Engineer: A histidine, one of a cluster on the helices, marks the site on this target, a DinB family protein from a Gammaproteobacteria bacterium.

The target sequence: MSDRADSGGRTGRLIDGCIDCVDRCGELLNGMPGEVFASRGDGNSSIGAHVRHIVDRYQCVLNGLAVGCIDYDDRKRGTSVETDVRVAAGALAETRGRFENLDLDACGAEISVRELVHYNGEPTVAASTLDRELMGLITHSIHHLAIIAMIARSASFSVPPNLGKAPSTIAAE

The starting design, an 82-residue minibinder: SGSPADLAEEERQLLAIASFPFFLEEYAGDPERVAEREAEVRELLDRLSLERIRERFREEFGDENGEDFYRDAEAALEALSS

A model of the two together, with the target as the first chain:
Amino acid sequence: MSDRADSGGRTGRLIDGCIDCVDRCGELLNGMPGEVFASRGDGNSSIGAHVRHIVDRYQCVLNGLAVGCIDYDDRKRGTSVETDVRVAAGALAETRGRFENLDLDACGAEISVRELVHYNGEPTVAASTLDRELMGLITHSIHHLAIIAMIARSASFSVPPNLGKAPSTIAAE
Amino acid sequence: SGSPADLAEEERQLLAIASFPFFLEEYAGDPERVAEREAEVRELLDRLSLERIRERFREEFGDENGEDFYRDAEAALEALSS
């Protein structure tokens, strides 16, 4: 109970944080016009592109848990997640369901990670842990949500005042 | 502190800087477009007060995220430089 419950409790809280990011993203997309979602203004990426980045990274983690190796460069491009807000909402809901139904007792605590860390370099393979990668998912998602909030505001679409802020920032207010 | 036009311009500048690491990921196969965006971001970082930029990121995204956005943009620029 004590040692295992502490580790399982921490992993469970990290899963909850990951789900919260997906839920906040999905709530924003609800009612969002497709042209706001897909528009690329002033050479910036669209809201849809950022949502795709969130979905892709979540899917990389989920797919990698089955084999003990997360490959963050093995993501699909050109999907309609980036351009079709209803497809994106569905992908977020599917991803949420997979995270909600994770059997944490079946997941290995130690995993390897493969990712390109320099544009002109080779992909790096490194040892990591499930908890560390879940923390990274939350941080990565919050950063994209912050960008999404800026794009949505520039298009005069109303966003929650705390979208894209870290939980510690929100709690301190 | 600034007029409404100045604040809107600052927000556009923040977006350009904050989005740069994600821009690089999206346009990794287009070195000419990457070079153009890199030059724009470097020009912004050279012209703007570092203290002002970090303050605006903190105000917009909170202390932790704000600092992360700035550091991520600098790291992305450093990875591109020779």
């Amino acid at each position: 109970m004590s040692d295992r419950a502490d580790s399982g409790g921490r992993t469970g809280r990290l899963i909850d944080g990951c789900i919260d990011c997906v839920d906040r993203c999905g709530e924003l997309l609800n009612g969002m016009p497709g042209e706001v979602f897909a528009s690329r203004g002033d050479g910036n990426s669209s809201i849809g592109a950022h949502v795709r980045h969130i979905v892709d990274r979540y899917q990389c983690v989920l797919n990698g848990l089955a084999v003990g190796c997360i490959d963050y460069d093995d993501r699909k491009r050109g999907t309609s997640v980036e351009t079709d807000v209803r497809v994106a909402a569905g992908a977020l809901a599917e991803t949420r369901g997979r995270f909600e139904n994770l059997d944490l007792d079946a997941c290995g605590a130690e995993i390897s990670v493969r990712e390109l860390v320099h544009y002109n370099g080779e992909p790096t393979v490194a040892a990591s842990t499930l908890d560390r990668e879940l923390m990274g998912l939350i941080t990565h998602s919050i950063h994209h949500l912050a960008i999404i909030a800026m794009i949505a505001r520039s298009a005069s679409f109303s966003v929650p005042p705390n979208l894209g802020k870290a939980p510690s920032t929100i709690a301190a207010e | 502190s600034g007029s409404p036009a100045d604040l809107a311009e600052e927000e556009r500048q923040l977006l350009a800087i904050a989005s740069f690491p994600f821009f690089l990921e999206e346009y990794a196969g287009d070195p000419e477009r990457v070079a153009e965006r890199e030059a724009e971001v470097r020009e912004l970082l050279d012209r703007l007060s570092l203290e002002r930029i970090r303050e605006r990121f903190r105000e917009e995204f909170g202390d932790e995220n704000g600092e992360d956005f700035y550091r991520d943009a600098e790291a992305a620029l450093e990875a591109l430089s020779s």

Analyst: All the structures are models, and every outcome is computed from them rather than measured. Each candidate mutates the current lead and is compared with it.

Engineer: Binder L80, on helix 4, rests against target Y119. Would binding be better or worse after L80V?

Analyst: Neither; it is predicted to be similar. The shorter valine only grazes Y119, so that contact seems to contribute little.

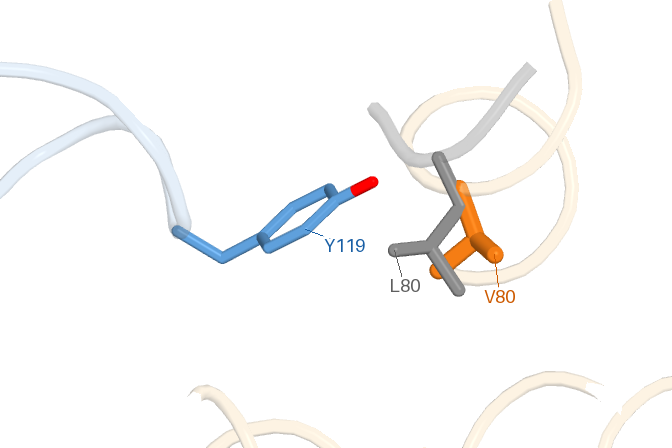
L80V beside target Y119, with the old side chain gray, the new one orange and target residues blue. The close-ups each come from a single predicted structure, whose polar contacts are dashed; the discussion ignores those that don't recur across predictions.

Engineer: Binder A18, on helix 1, just brushes target I147. Estimate what A18Q does to binding.

Analyst: It likely impairs it severely. No reliable bound arrangement emerges. Perhaps there is too little room here for a long polar side chain.

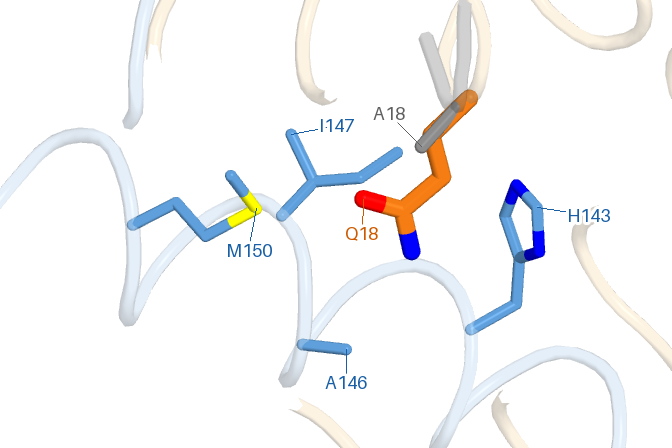
A18Q with target H143, A146, I147 and M150.

Engineer: Binder E25, on helix 1, lies against target H53 and forms a salt bridge with R75. Binder E60, on helix 3, forms one with target R153. Should E25M/E60D go into affinity maturation?

Analyst: No; it is predicted to undermine binding, and the binder's placement becomes uncertain. Methionine removes a charge and aspartate shortens the reach of another, but either could be responsible.

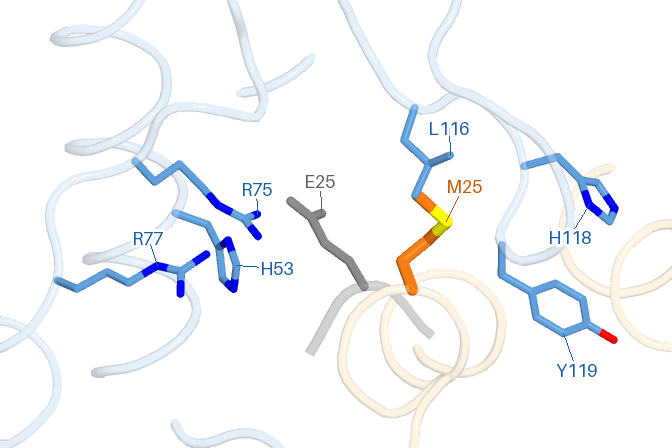
E25M with target H53, R75, R77 and Y119.

Engineer: Binder L24, on helix 1, has no stable contact with the target. Does the binder attach better after L24N?

Analyst: No, about as before in the prediction. Asparagine finds no partner either, which probably explains the tolerance. Nearby, binder E26 gains a hydrogen bond to target H53, and binder L15 shifts from target N44 to G41.

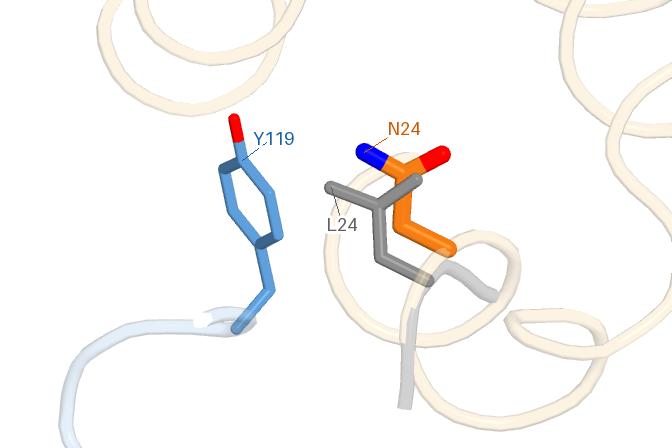
L24N with target Y119.

Engineer: Back to binder A18, brushing target I147, and L80, against target Y119. Does A18G/L80Q impair binding?

Analyst: No; predicted binding is left intact. Glycine lightly touches target H143 and I147, while glutamine loses Y119. Tolerating glycine but not glutamine at 18 fits a limit on size. The starting design remains the current lead.

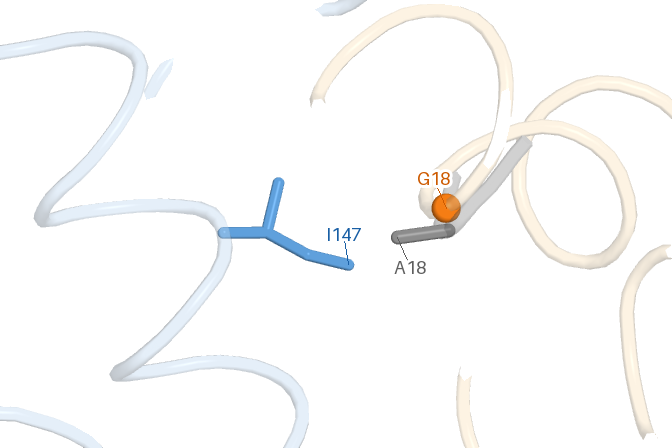
A18G with target I147.

Engineer: Binder F22, on helix 1, sits against target H50, H144 and I147. Better or worse after F22K?

Analyst: Far worse, by prediction, with no dependable docking. A flexible, charged lysine is presumably a poor substitute for a flat ring nestled among histidines and a hydrophobic side chain.

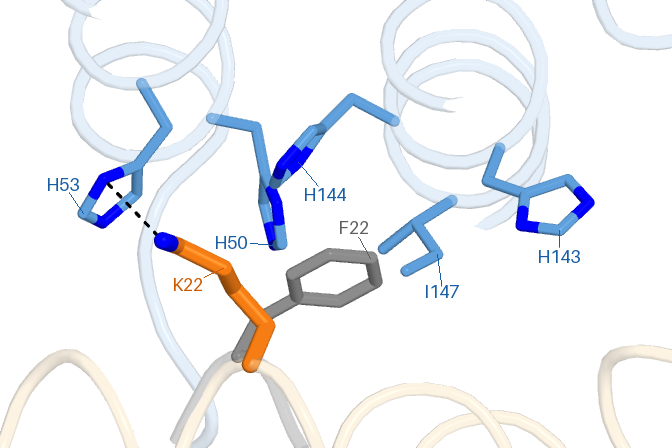
F22K with target H50, H53, H143, H144 and I147.

Engineer: Binder E25 still contacts target H53 and pairs with R75. What is your estimate for E25D?

Analyst: It likely maintains binding. Aspartate hardly reaches either residue, so the salt bridge looks dispensable. That casts some suspicion on E60D in the earlier pair, though methionine at 25 could have done its own harm.

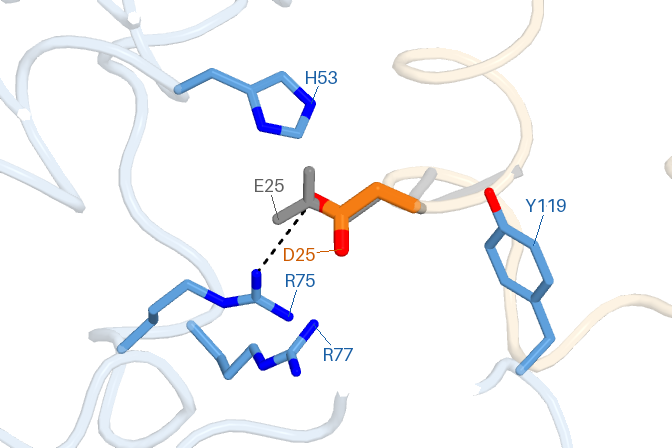
E25D with target H53, R75, R77 and Y119.

Engineer: Binder L15, on helix 1, contacts target N44, I147, M150 and I151, and binder F22 meets target H50, H144 and I147. Is L15A/F22Y worth carrying into maturation?

Analyst: It is optional; predicted binding seems unaffected. Tyrosine keeps the ring's partners, which supports a need for an aromatic side chain. Alanine keeps only M150, but binder F57 and F69 now settle against that methionine too, possibly compensating.

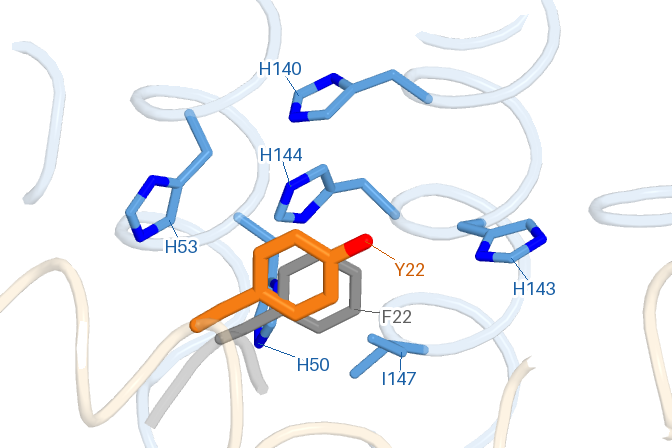
F22Y with target H50, H144, I147 and neighbouring histidines.

Engineer: On helix 4, binder N65 hydrogen-bonds to the backbone of target G164, and binder D68 leans on target H143. Does N65L/D68E make the binder attach better?

Analyst: Yes, it is predicted to attach better, and this candidate becomes the current lead. Leucine lies against H143 while the longer glutamate hydrogen-bonds to it, and binder E60 picks up target M150. Giving one histidine both nonpolar cover and a polar partner plausibly helps, but the mutations cannot be credited separately.

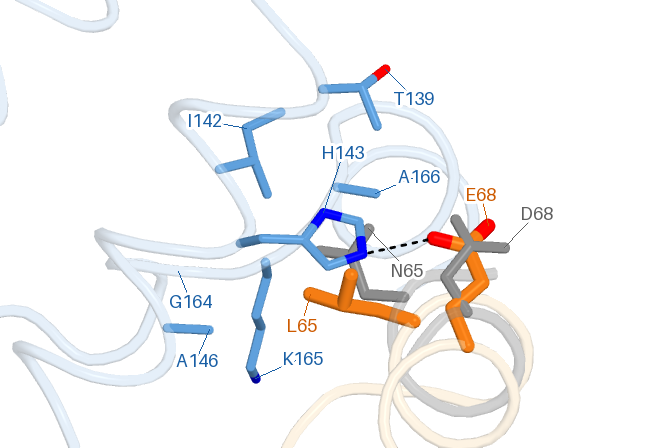
N65L/D68E with target I142, H143, A146 and G164.

Engineer: In this lead, binder E25 only skims target H53. Does E25Y impair binding?

Analyst: No; binding is expected to hold. The ring makes glancing contact with target R75 and the stretch from L116 to Y119, while binder E26 and Y27 lose hydrogen bonds to target S45 and R40, respectively. Position 25 seems peripheral.

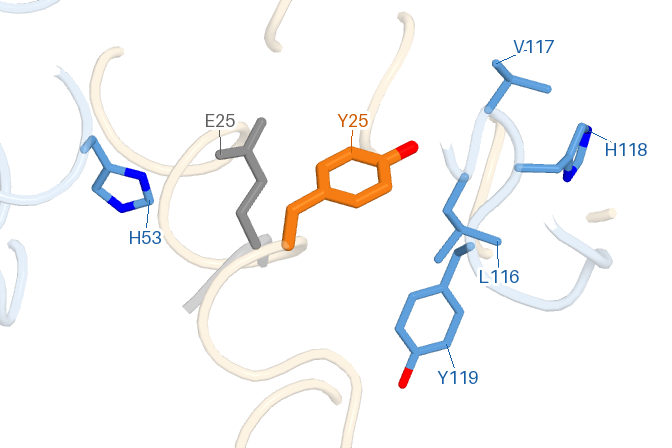
E25Y with target H53 and L116 through Y119.

Engineer: Binder E26, on helix 1, forms a salt bridge with target R40 and hydrogen-bonds to S45, but sits near the like charge of E82. Binder F69, on helix 4, covers target H143, A146 and I147. Better or worse with E26Y/F69L?

Analyst: Neither; predicted binding is similar. Tyrosine lies against target A49 and E82 and hydrogen-bonds to the latter, while leucine barely reaches the phenylalanine's partners. Relieved repulsion may offset lost contacts, or both changes may be minor.

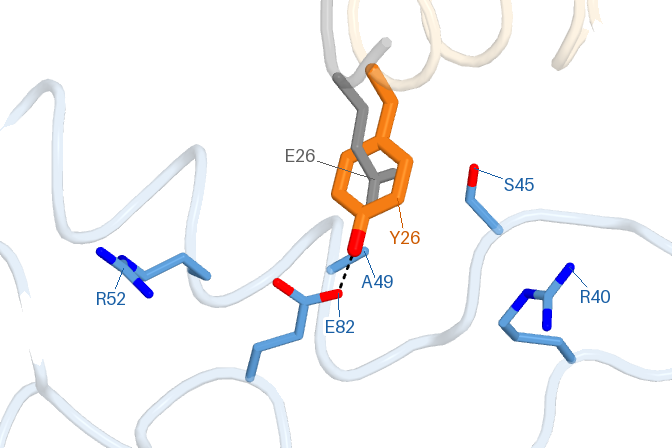
E26Y with target R40, S45, A49, R52 and E82.

Engineer: Binder S19, on helix 1, makes faint contact with target N44 and I147. How do you estimate S19D affects binding?

Analyst: It likely improves it greatly, and becomes the current lead. Aspartate tucks against target N44 and S45, hydrogen-bonding to the backbone and side chain of S45 and to H50. The carboxylate seems to reach donors that serine cannot, tying the target's loop and helix to one residue. Binder F22 also shifts from target I147 toward S45, A49 and H53.

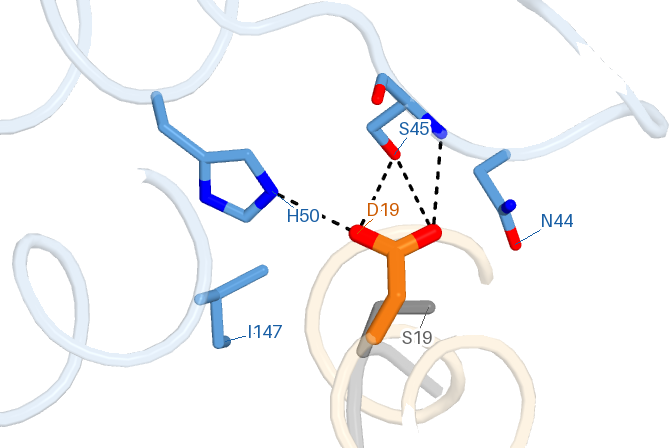
S19D with target N44, S45, H50 and I147.

Engineer: On helix 1, binder A16 grazes target N44, and binder Y27 lies against target R40 and hydrogen-bonds to it. Should A16I/Y27H go into maturation?

Analyst: Yes; it is predicted to boost binding, making it the current lead. Isoleucine reaches target D42, histidine retains only a light touch on R40, and binder R37, on helix 2, gains a hydrogen bond to the backbone of target G43. A closer fit along that loop may be the reason, though neither mutation is isolated.

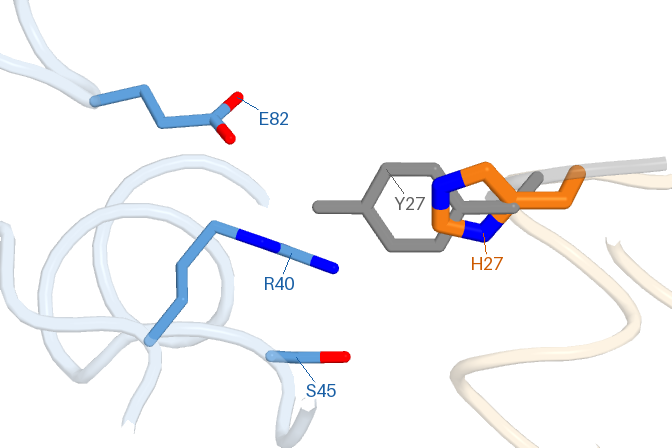
Y27H with target R40, S45 and E82.

Engineer: Binder R33, on helix 2, sits near the like charge of target R40. Does the binder attach better after R33Q?

Analyst: No, about as before, according to the model. Glutamine removes the charge and makes no lasting contact, while binder E11 and E60 gain contact with target M150. The repulsion was probably mild, and R33 stays.

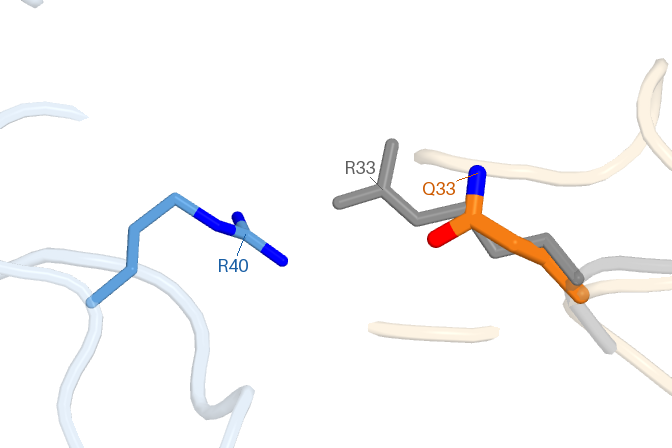
R33Q with target R40.

Engineer: Binder L14, on helix 1, brushes target M150, and binder F61, on helix 3, rests on target A146 and M150. Does L14W/F61I impair binding?

Analyst: Yes, predicted binding is impaired. Tryptophan finds no steady partner, and isoleucine keeps A146 but loses M150. Binder I16, D19 and R37 also lose some contacts with the target loop. Uncovering M150 or adding bulk at 14 could each unsettle the fit.

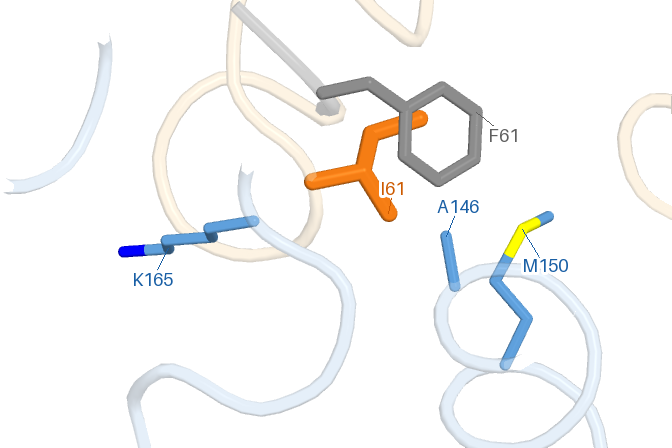
F61I with target A146, M150 and K165.

Engineer: Binder I16 rests on target D42, and binder D19 contacts target N44 and hydrogen-bonds to S45 and H50. Better or worse after I16A/D19S?

Analyst: Far worse, in the prediction. Alanine and serine barely reach N44, the hydrogen bonds from position 19 vanish, and binder R37 loses its hold on the backbone of target D42 and G43. Given the effect of S19D alone, losing aspartate probably explains much of the drop, though I16A may contribute.

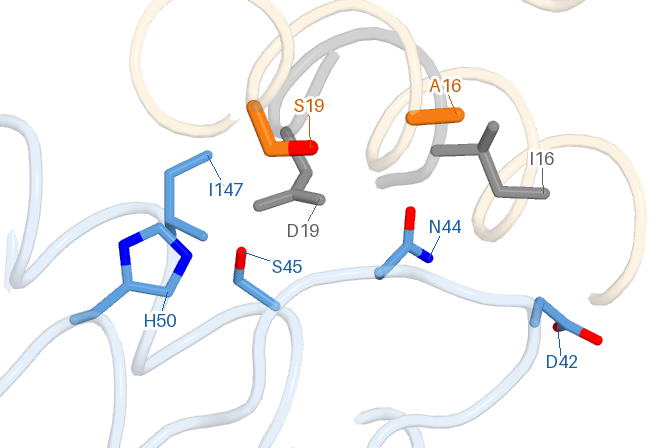
I16A/D19S with target D42, N44, S45, H50 and I147.

Engineer: Which design comes out best overall?

Analyst: The one carrying A16I/S19D/Y27H/N65L/D68E. It is predicted to bind far better than the start, with a confidently modelled interface.

Its sequence: SGSPADLAEEERQLLIIADFPFFLEEHAGDPERVAEREAEVRELLDRLSLERIRERFREEFGDELGEEFYRDAEAALEALSS

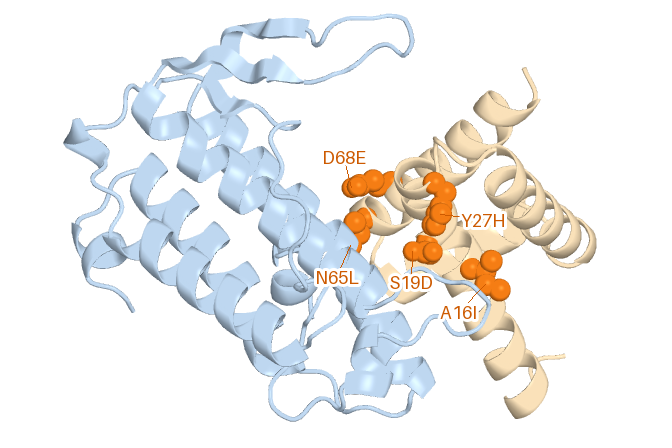
The final complex, with the target pale blue, the binder pale orange and side chains that differ from the start shown as orange spheres.

Engineer: So what does this target want from a binder?

Analyst: The predictions most clearly favor aspartate at binder 19, hydrogen-bonding to target S45 and H50, and an aromatic ring at 22 among the target's histidines. They also favor leucine at 65 with glutamate at 68, both engaging target H143, and isoleucine at 16, against target D42, together with histidine at 27.

In the final model, binder R12 and R37 also hold the target loop around D42, binder L15, F61 and F69 cover the nonpolar patch from target A146 to I151, and binder E26 and E60 pair with target R52 and R153. Binder positions 24, 25, 33 and 80 seem more forgiving.

The predictions favor keeping position 18 small, and avoiding lysine at 22, a return to serine at 19, and the combinations E25M/E60D and L14W/F61I.